Biochemist: This site on an exonuclease domain-containing protein sets a cluster of acidic side chains beside an exposed hydrophobic patch. How can an antibody Fv cover the patch without leaving those carboxylates short of partners?

The target is: MDRRATVGGHAGLLNVIDLEATCWDGQPPPGEVSEIVEIGLAVVDLDARERVGRHRILVRPTRSRVSAFCTELTGITQAEADRGVSLARACDTLVREHGAGARPWASWGDYDRKQFVRQCAADGVPYPFGHPAERAHTNAKAVFTEAHGLRRRPGMAQALEIAGLPLAGRHHRGVDDAWNIAALVLRLADRDAWPGSC

The starting Fv is: VH: EVQLVQSGAEVKKPGESLKISCKGSGYDDNNYWIAWVRQMPGKGLEWMGMIKMLNLAIRYSPSFQGQVTISADKSITTAYLQWSSLKASDTAMYYCARVYFSKYYFEMYWGQGTLVTVSS VL: DIVMTQTPLSSPVTLGQPASISCRSSQSLLLYKGDNFLSWLQQRPGQPPRLLIYKASDRASGVPDRFSGSGAGTDFTLKISRVEAEDVGVYYCMQSNFMRLTFGGGTKVEIK

Co-folded model of the target and the binder:
């Protein structure tokens, strides 16, 4: 049996992340900016072809409040967000407990990567993932779009329908979304369409 | 299976009160809105307001605030639209719709409509 | 308040030919993580509306792939690649955030 080389530094493990952030039904109030309030993480073992971890980190915003629009969209209340850890602590958890500095990661689109870059810079917090030039991040939406020959990049719910997969989780929190994205990643790996899985 | 069943057609005179209903079934929680939408004869759709079934929070369209009352009874999964004093200009089709918002998808299911006719 | 403007008001189409409907919002509907909170509805004669497209471009369950949505920010388009007899009706764009619903004026599609 030929074993394929794993991508990244942690034995074929992949961190699939979905963020929730403060947001508004228009422009943010003066002086407020979008900030991470939840990190959903699903850990995928690409060799075993299974999701092996499911984790949630609440993050306390310091430059914004959780709007009614944000609560309706994310399910996260101001009171819940107030109990979150600092961004610094959340990033430290990603590195120490989930190998983020060396382990590859993926998200549905580029938003989550850009949010980490912007907010880590603004808060003076070290970016927790590997150097961008070393290609630590994969845009799962782009990979899915190419693998299925689609003209437009689908949202996660449409992608699950195309792949014949159920939408897990009734309230669709960030951890549920990371879990669903991880299922899409595994389907792509099964088709030899996930980078490094061939 | 999500279903919304509205109360039957109404024929009323100006000045009378009215309460119409929208009964839902086929859901497993109350984390959704019931919206009320007016369609005047030969015209488009107008959002009147909506109620969150989970916590009974209400949002009105500015055009309809003070003109109607939206309410719900969670125990029977039923939303209501009511007028204290009908006008001939209230003659229209009234739809309810179950609206579920999520960051990844959107669901909307419509009732069959309640025709309200107000004439002397 | 958001104003949703549709064009054309009427779109007579030869059976089997494409149709294209435009919607313009008075303010951007790009509200979260690159998503546009714009939906398209179909109302067949004598029926309640039904959802066709959400998030500008995602088809609702059971909607044929001849329906497609596109656009971002303030400008959106619904296309029907090959109009069938069952596609006759009025089409509405709708902004669909959690704070309110706002409808366009509608576009009547009919077979000429």
């Amino acid at each position: 049996m030929d074993r394929r080389a794993t991508v990244g530094g942690h034995a074929g493990l992949l961190n699939v992340i979905d963020l929730e952030a403060t947001c508004w039904d228009g422009q943010p109030p003066p002086g407020e900016v979008s900030e991470i309030v939840e990190i959903g993480l699903a850990v995928v073992d690409l060799d075993a072809r299974e999701r092996v971890g499911r984790h949630r980190i609440l993050v306390r915003p310091t430059r914004s409040r959780v709007s009614a629009f944000c609560t309706e969209l994310t399910g996260i209340t101001q009171a819940e967000a107030d109990r979150g850890v600092s961004l610094a602590r959340a990033c430290d958890t990603l590195v120490r407990e989930h190998g983020a500095g060396a382990r590859p990661w993926a998200s549905w689109g580029d938003y989550d990567r850009k949010q980490f870059v912007r907010q880590c810079a603004a808060d003076g917090v070290p970016y927790p993932f590997g150097h961008p030039a070393e290609r630590a991040h994969t845009n799962a939406k782009a990979v899915f779009t190419e693998a299925h020959g689609l003209r437009r990049r689908p949202g996660m719910a449409q992608a699950l329908e195309i792949a014949g997969l159920p939408l897990a989780g009734r309230h669709h929190r960030g951890v549920d979304d990371a879990w669903n994205i991880a299922a899409l990643v595994l389907r792509l790996a099964d088709r030899d369409a996930w980078p490094g899985s061939c | 299976e999500v279903q919304l069943v509205q109360s039957g057609a109404e024929v009323k005179k100006p000045g009378e009160s009215l309460k119409i209903s929208c009964k839902g079934s086929g859901y497993d929680d109350n984390n959704y809105w019931i919206a009320w939408v007016r369609q005047m004869p030969g015209k488009g759709l107008e959002w009147m307001g909506m109620i969150k079934m989970l916590n009974l929070a209400i949002r009105y369209s500015p055009s309809f605030q003070g003109q109607v009352t939206i309410s719900a009874d969670k125990s029977i999964t039923t939303a209501y639209l009511q007028w204290s004093s009908l006008k001939a200009s209230d003659t229209a089709m009234y739809y309810c719709a179950r609206v579920y918002f999520s960051k990844y998808y959107f669901e909307m299911y419509w009732g069959q409509g309640t025709l309200v006719t107000v004439s002397s | 308040d958001i104003v949703m403007t549709q064009t054309p008001l009427s779109s007579p189409v030869t059976l089997g030919q494409p149709a294209s409907i435009s919607c313009r919002s008075s303010q951007s509907l790009l509200l979260y993580k690159g998503d546009n909170f714009l939906s398209w509805l179909q109302q067949r004669p004598g029926q309640p509306p039904r959802l066709l497209i959400y998030k500008a471009s995602d088809r609702a369950s059971g909607v044929p792939d001849r329906f497609s949505g596109s656009g971002a920010g303030t400008d959106f388009t619904l296309k029907i690649s090959r109009v069938e007899a069952e596609d006759v009706g009025v089409y509405y764009c709708m902004q669909s955030n959690f704070m309110r619903l706002t409808f366009g004026g509608g576009t009547k599609v009919e077979i000429k």

Structural biologist: Every structure and outcome here is a computed prediction, with no experiment behind it. HC and LC mark the binder's heavy and light chains, numbered sequentially, and unprefixed residues are the target's. Initially, CDR-H3 and CDR-L1 reach the acids D18, E20 and D177, while CDR-L3 meets the helix bearing F69, E72 and L73.

Biochemist: What does LC M99Y do? That CDR-L3 methionine lies against D25 and F69.

Structural biologist: Predicted binding is about the same, so the start remains the incumbent. Tyrosine touches the same residues, and its ring apparently adds little.

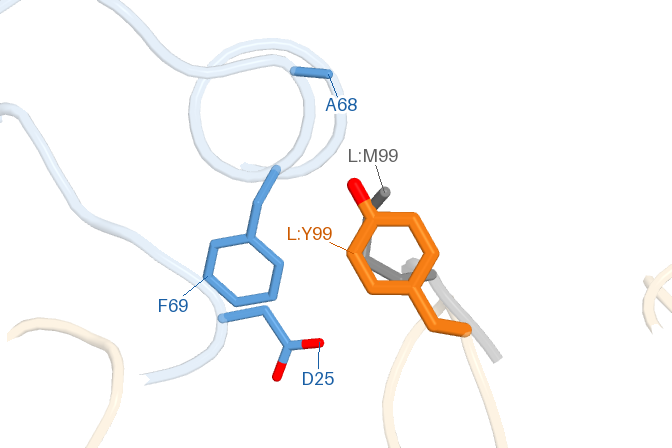
LC M99Y near D25 and F69, with the old side chain gray, the new one orange and target residues blue. The close-ups each come from a single predicted structure, whose polar contacts are dashed; the description keeps to bonds found in a majority of the models.

Biochemist: And HC K103S, in CDR-H3? The lysine forms salt bridges with E20 and D177 and touches L73.

Structural biologist: This mutant is predicted to bind more tightly and becomes the incumbent. Serine hydrogen-bonds to E20, and its backbone bonds to that of L73. Meanwhile, LC K33 trades its D112 salt bridge for one with E20. A small polar residue may fit more easily here, with the light chain supplying the charge.

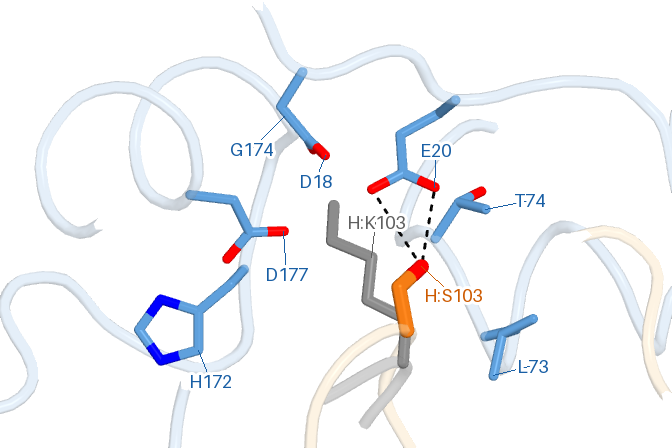
HC K103S beside E20, L73 and D177.

Biochemist: What about LC K33R with LC D58E? The CDR-L1 lysine pairs with D18 and E20, bonds to the L19 backbone and rests against Y111. The CDR-L2 aspartate bonds to the G155 backbone and touches Q158.

Structural biologist: The pair underperforms in silico and is dropped. Glutamate keeps the aspartate's contacts, while arginine exchanges E20 for D112, and neighboring LC Y32 loses its bond to the A21 backbone. The broader guanidinium may fit less well, though neither substitution is isolated.

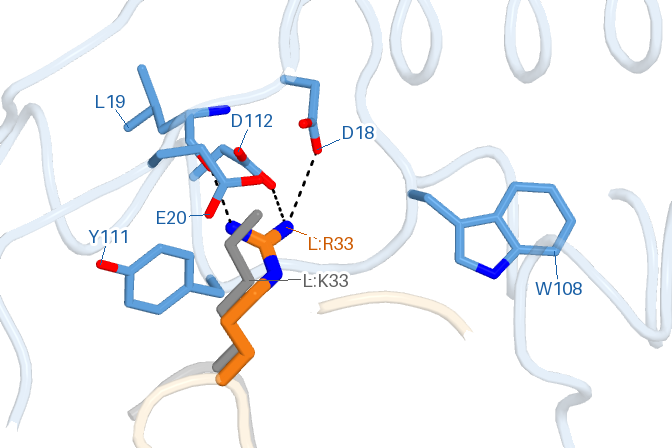
LC K33R among D18, E20, Y111 and D112.

Biochemist: LC F98, in CDR-L3, leans on F69 and E72. How does LC F98E fare?

Structural biologist: It brings a large predicted loss, and the incumbent stands. The mutant cannot be placed reliably, so its contacts are unknown. Putting a carboxylate beside hydrophobic F69 and acidic E72 is plausibly costly.

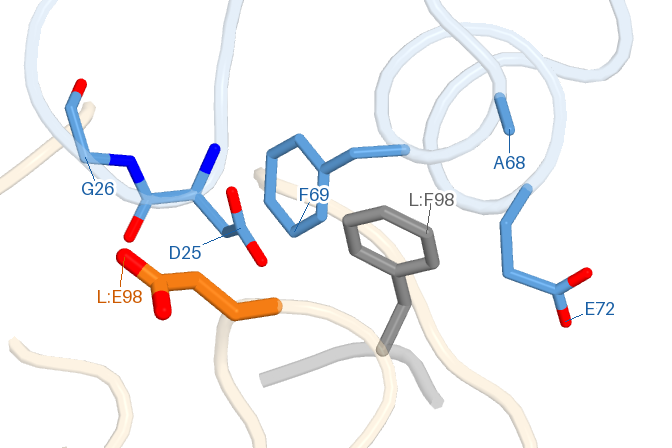
LC F98E laid onto the earlier design's pose, near F69 and E72.

Biochemist: LC S61H changes a CDR-L2 serine that hydrogen-bonds to E161. What follows?

Structural biologist: The prediction hardly moves, so serine stays. Histidine keeps the bond and adds packing against E161, but HC S103 loses its backbone bond to L73. Small gains and losses may cancel.

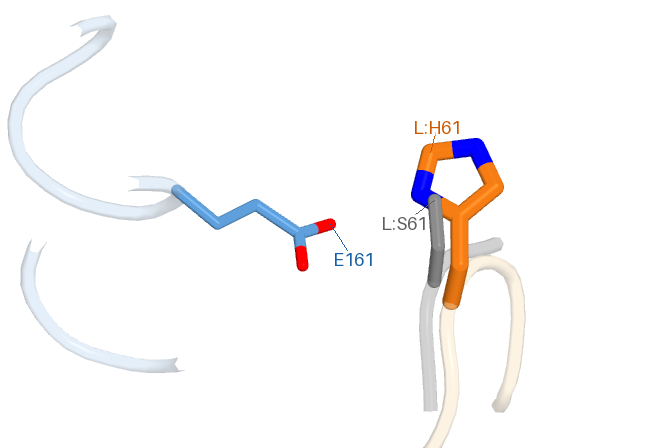
LC S61H next to E161.

Biochemist: Take LC K33N with LC R59E. The lysine bridges D18 and E20, whereas the CDR-L2 arginine only grazes Q158 and E161.

Structural biologist: That mutant is predicted to bind far more weakly and is set aside. No trustworthy pose emerges. Asparagine lacks lysine's reach and charge, and glutamate could repel E161, so either or both may be responsible.

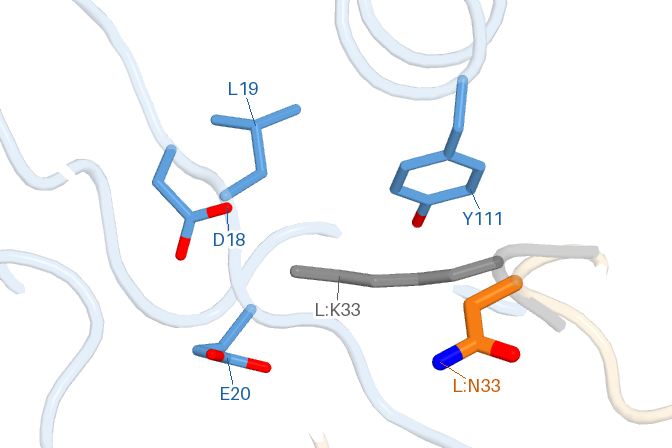
LC K33N laid onto the earlier design's pose, near D18, E20 and Y111.

Biochemist: In CDR-H3, HC Y105 contacts A157, L167 and H172. What happens with HC Y105A?

Structural biologist: It comes out level in silico, leaving the incumbent in place. Alanine merely brushes A157 and L167, which suggests that the ring contributes little overall despite its contacts.

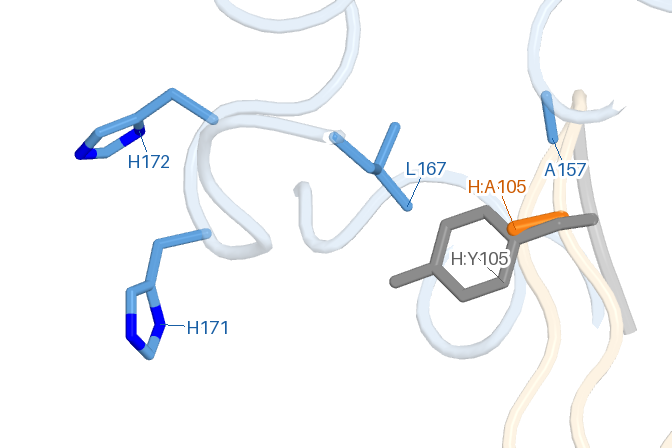
HC Y105A near A157, L167 and H172.

Biochemist: Suppose HC Y105L replaces that ring, together with HC Y104S. HC Y104 hydrogen-bonds to D18 and sits against W108, M156 and D177.

Structural biologist: Together they are expected to help, giving a new incumbent. Serine hydrogen-bonds to R173 and D177, leucine lies against L167 and R173, and HC Y100 also bonds to R173. The slimmer loop may settle more comfortably, but the credit belongs to the pair.

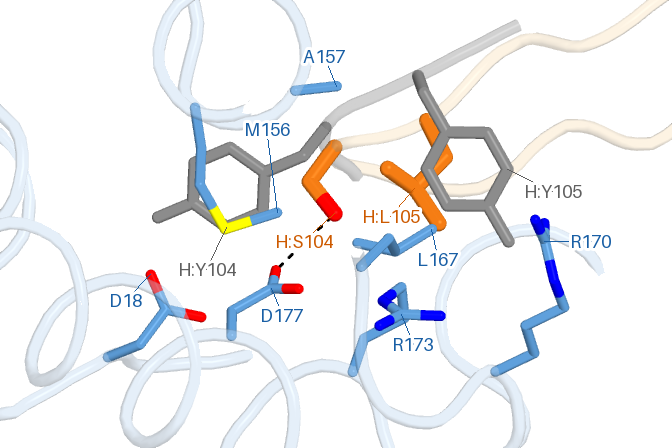
HC Y104S and HC Y105L with L167, R173 and D177.

Biochemist: In this incumbent, LC F98 touches only D25. What does LC F98P do?

Structural biologist: It outperforms the incumbent in silico and takes its place. Proline nestles against F69, E72 and L73. Nearby, LC N97 meets F69 and LC R100 forms a salt bridge with D25, although HC S104 and HC L105 let go of R173. A compact, nonpolar ring that restricts the backbone may shape CDR-L3 to the helix, consistent with glutamate's poor showing.

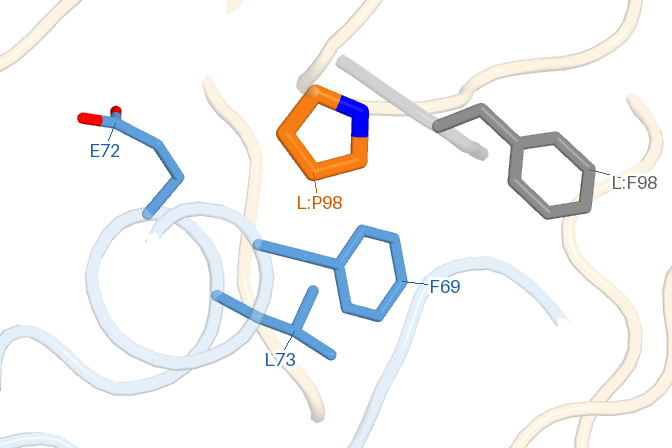
LC F98P against F69, E72 and L73, with the old binder laid onto the new pose.

Biochemist: HC S104 now bonds only to D177. What if HC S104Y puts the tyrosine back?

Structural biologist: No real change is predicted, and serine is retained. Tyrosine recovers its D18 bond and its packing with W108, M156 and D177. Either residue seems workable here, so the earlier paired gain cannot simply be assigned to serine.

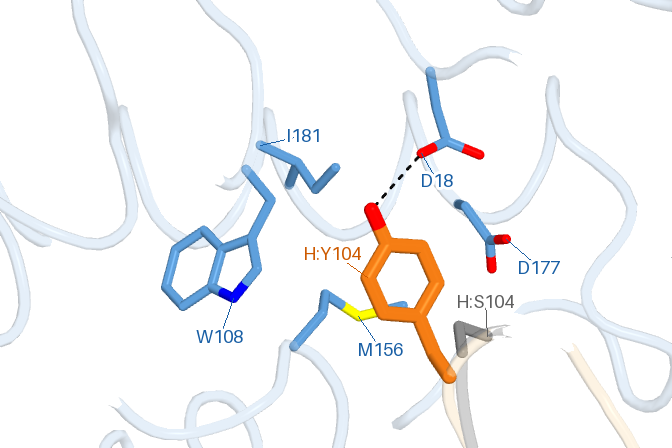
HC S104Y among D18, W108, M156 and D177.

Biochemist: How about HC W33N? This CDR-H1 tryptophan lies against E72 and hydrogen-bonds to it.

Structural biologist: It is expected neither to help nor to hurt, and is not kept. Asparagine scarcely reaches E72, while HC D29 gains a hydrogen bond to H171. That may compensate, or the tryptophan may matter little.

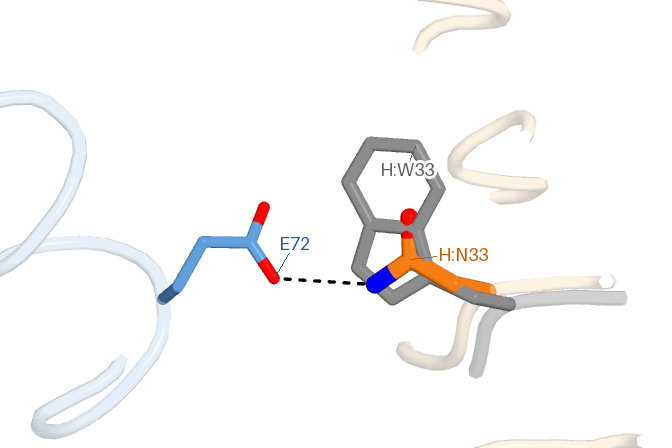
HC W33N beside E72.

Biochemist: Consider LC L31W with LC K33F, both in CDR-L1. The leucine touches F69, and the lysine still engages D18, L19, E20 and Y111.

Structural biologist: This combination is expected to hurt, so the incumbent holds. Tryptophan contacts C23 and L73, and phenylalanine contacts A21 and Y111, but the lysine's salt bridges and backbone bond disappear. Extra hydrophobic surface probably cannot repay leaving those acids without their cation, though the tryptophan may share the blame.

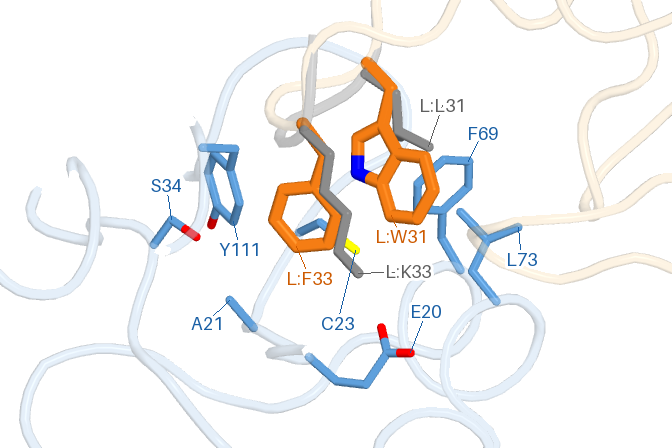
LC K33F and LC L31W near A21, C23, L73 and Y111.

Biochemist: And HC S102L with LC R100A? The CDR-H3 serine skims L73, and the CDR-L3 arginine pairs with D25.

Structural biologist: The mutant roughly ties in silico, and neither substitution is carried forward. Leucine still only skims L73, and alanine makes no lasting contact. The D25 salt bridge appears dispensable, at least in this pairing.

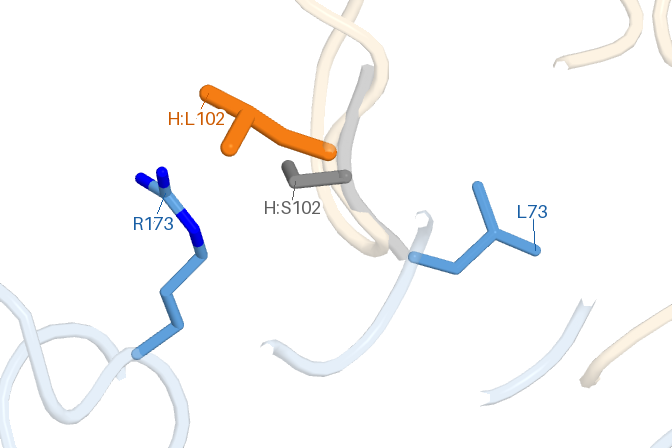
HC S102L near L73 and R173.

Biochemist: What of LC D58S, at the aspartate that meets the G155 backbone and Q158?

Structural biologist: Modelled binding is essentially unchanged, so aspartate remains. Serine loses the G155 bond and only glances off Q158, implying that these contacts are worth little. That tolerance hints, without proving it, that LC K33R drove the loss when paired with LC D58E.

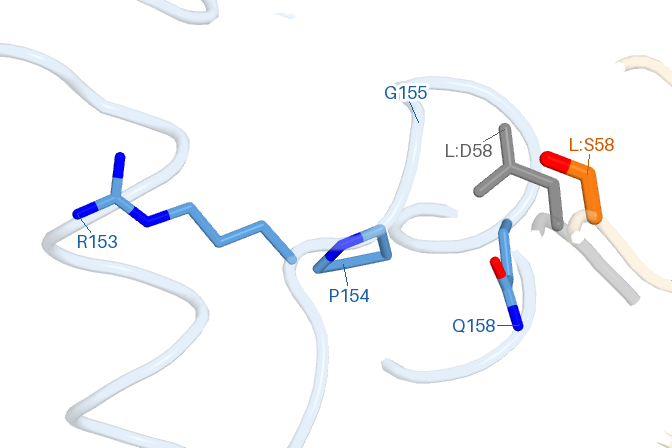
LC D58S beside G155 and Q158.

Biochemist: HC F101, in CDR-H3, makes only faint contact with E72 and L73. How does HC F101E compare?

Structural biologist: There is no clear predicted gain or loss, and the incumbent stays. Glutamate rests against L73. This position seems peripheral enough to accept a charge, unlike LC position 98 along the same helix.

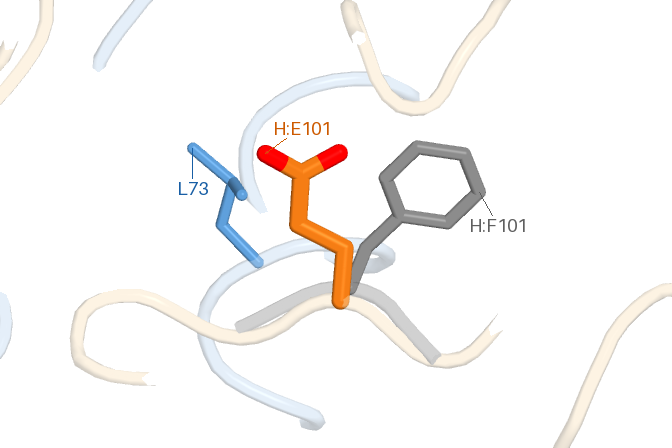
HC F101E next to L73.

Biochemist: Which design ranks highest overall?

Structural biologist: The one carrying HC K103S, HC Y104S, HC Y105L and LC F98P. It is predicted to bind far more tightly than the start, with a confidently modelled interface.

Its sequence is: VH: EVQLVQSGAEVKKPGESLKISCKGSGYDDNNYWIAWVRQMPGKGLEWMGMIKMLNLAIRYSPSFQGQVTISADKSITTAYLQWSSLKASDTAMYYCARVYFSSSLFEMYWGQGTLVTVSS VL: DIVMTQTPLSSPVTLGQPASISCRSSQSLLLYKGDNFLSWLQQRPGQPPRLLIYKASDRASGVPDRFSGSGAGTDFTLKISRVEAEDVGVYYCMQSNPMRLTFGGGTKVEIK

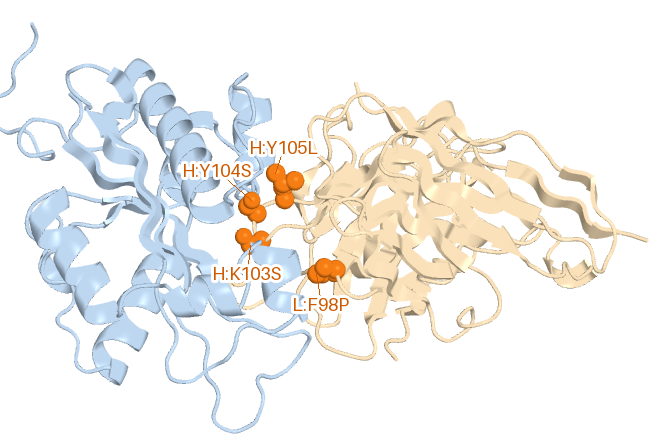
The whole final complex, with the target pale blue, the binder pale orange and side chains that differ from the start as orange spheres.

Biochemist: So what does this target want from a binder?

Structural biologist: At the acidic cluster, the predictions favor a lysine, LC K33, reaching D18 and E20, with LC Y32 and a small polar HC S103 hydrogen-bonding to E20. At the helix, they favor compact, nonpolar LC P98 against F69 and L73, flanked by hydrophobic LC L31, LC F37 and LC M99. HC S104 and HC L105 are favored as a pair, though tyrosine can stand in for that serine.

They argue against an acid at LC position 98 and against replacing LC K33, bearing in mind that every mutant lacking that lysine also carries another substitution. HC W33, HC F101, LC D58 and LC S61 each tolerate a replacement, so a visible contact need not be one that predicted binding depends on.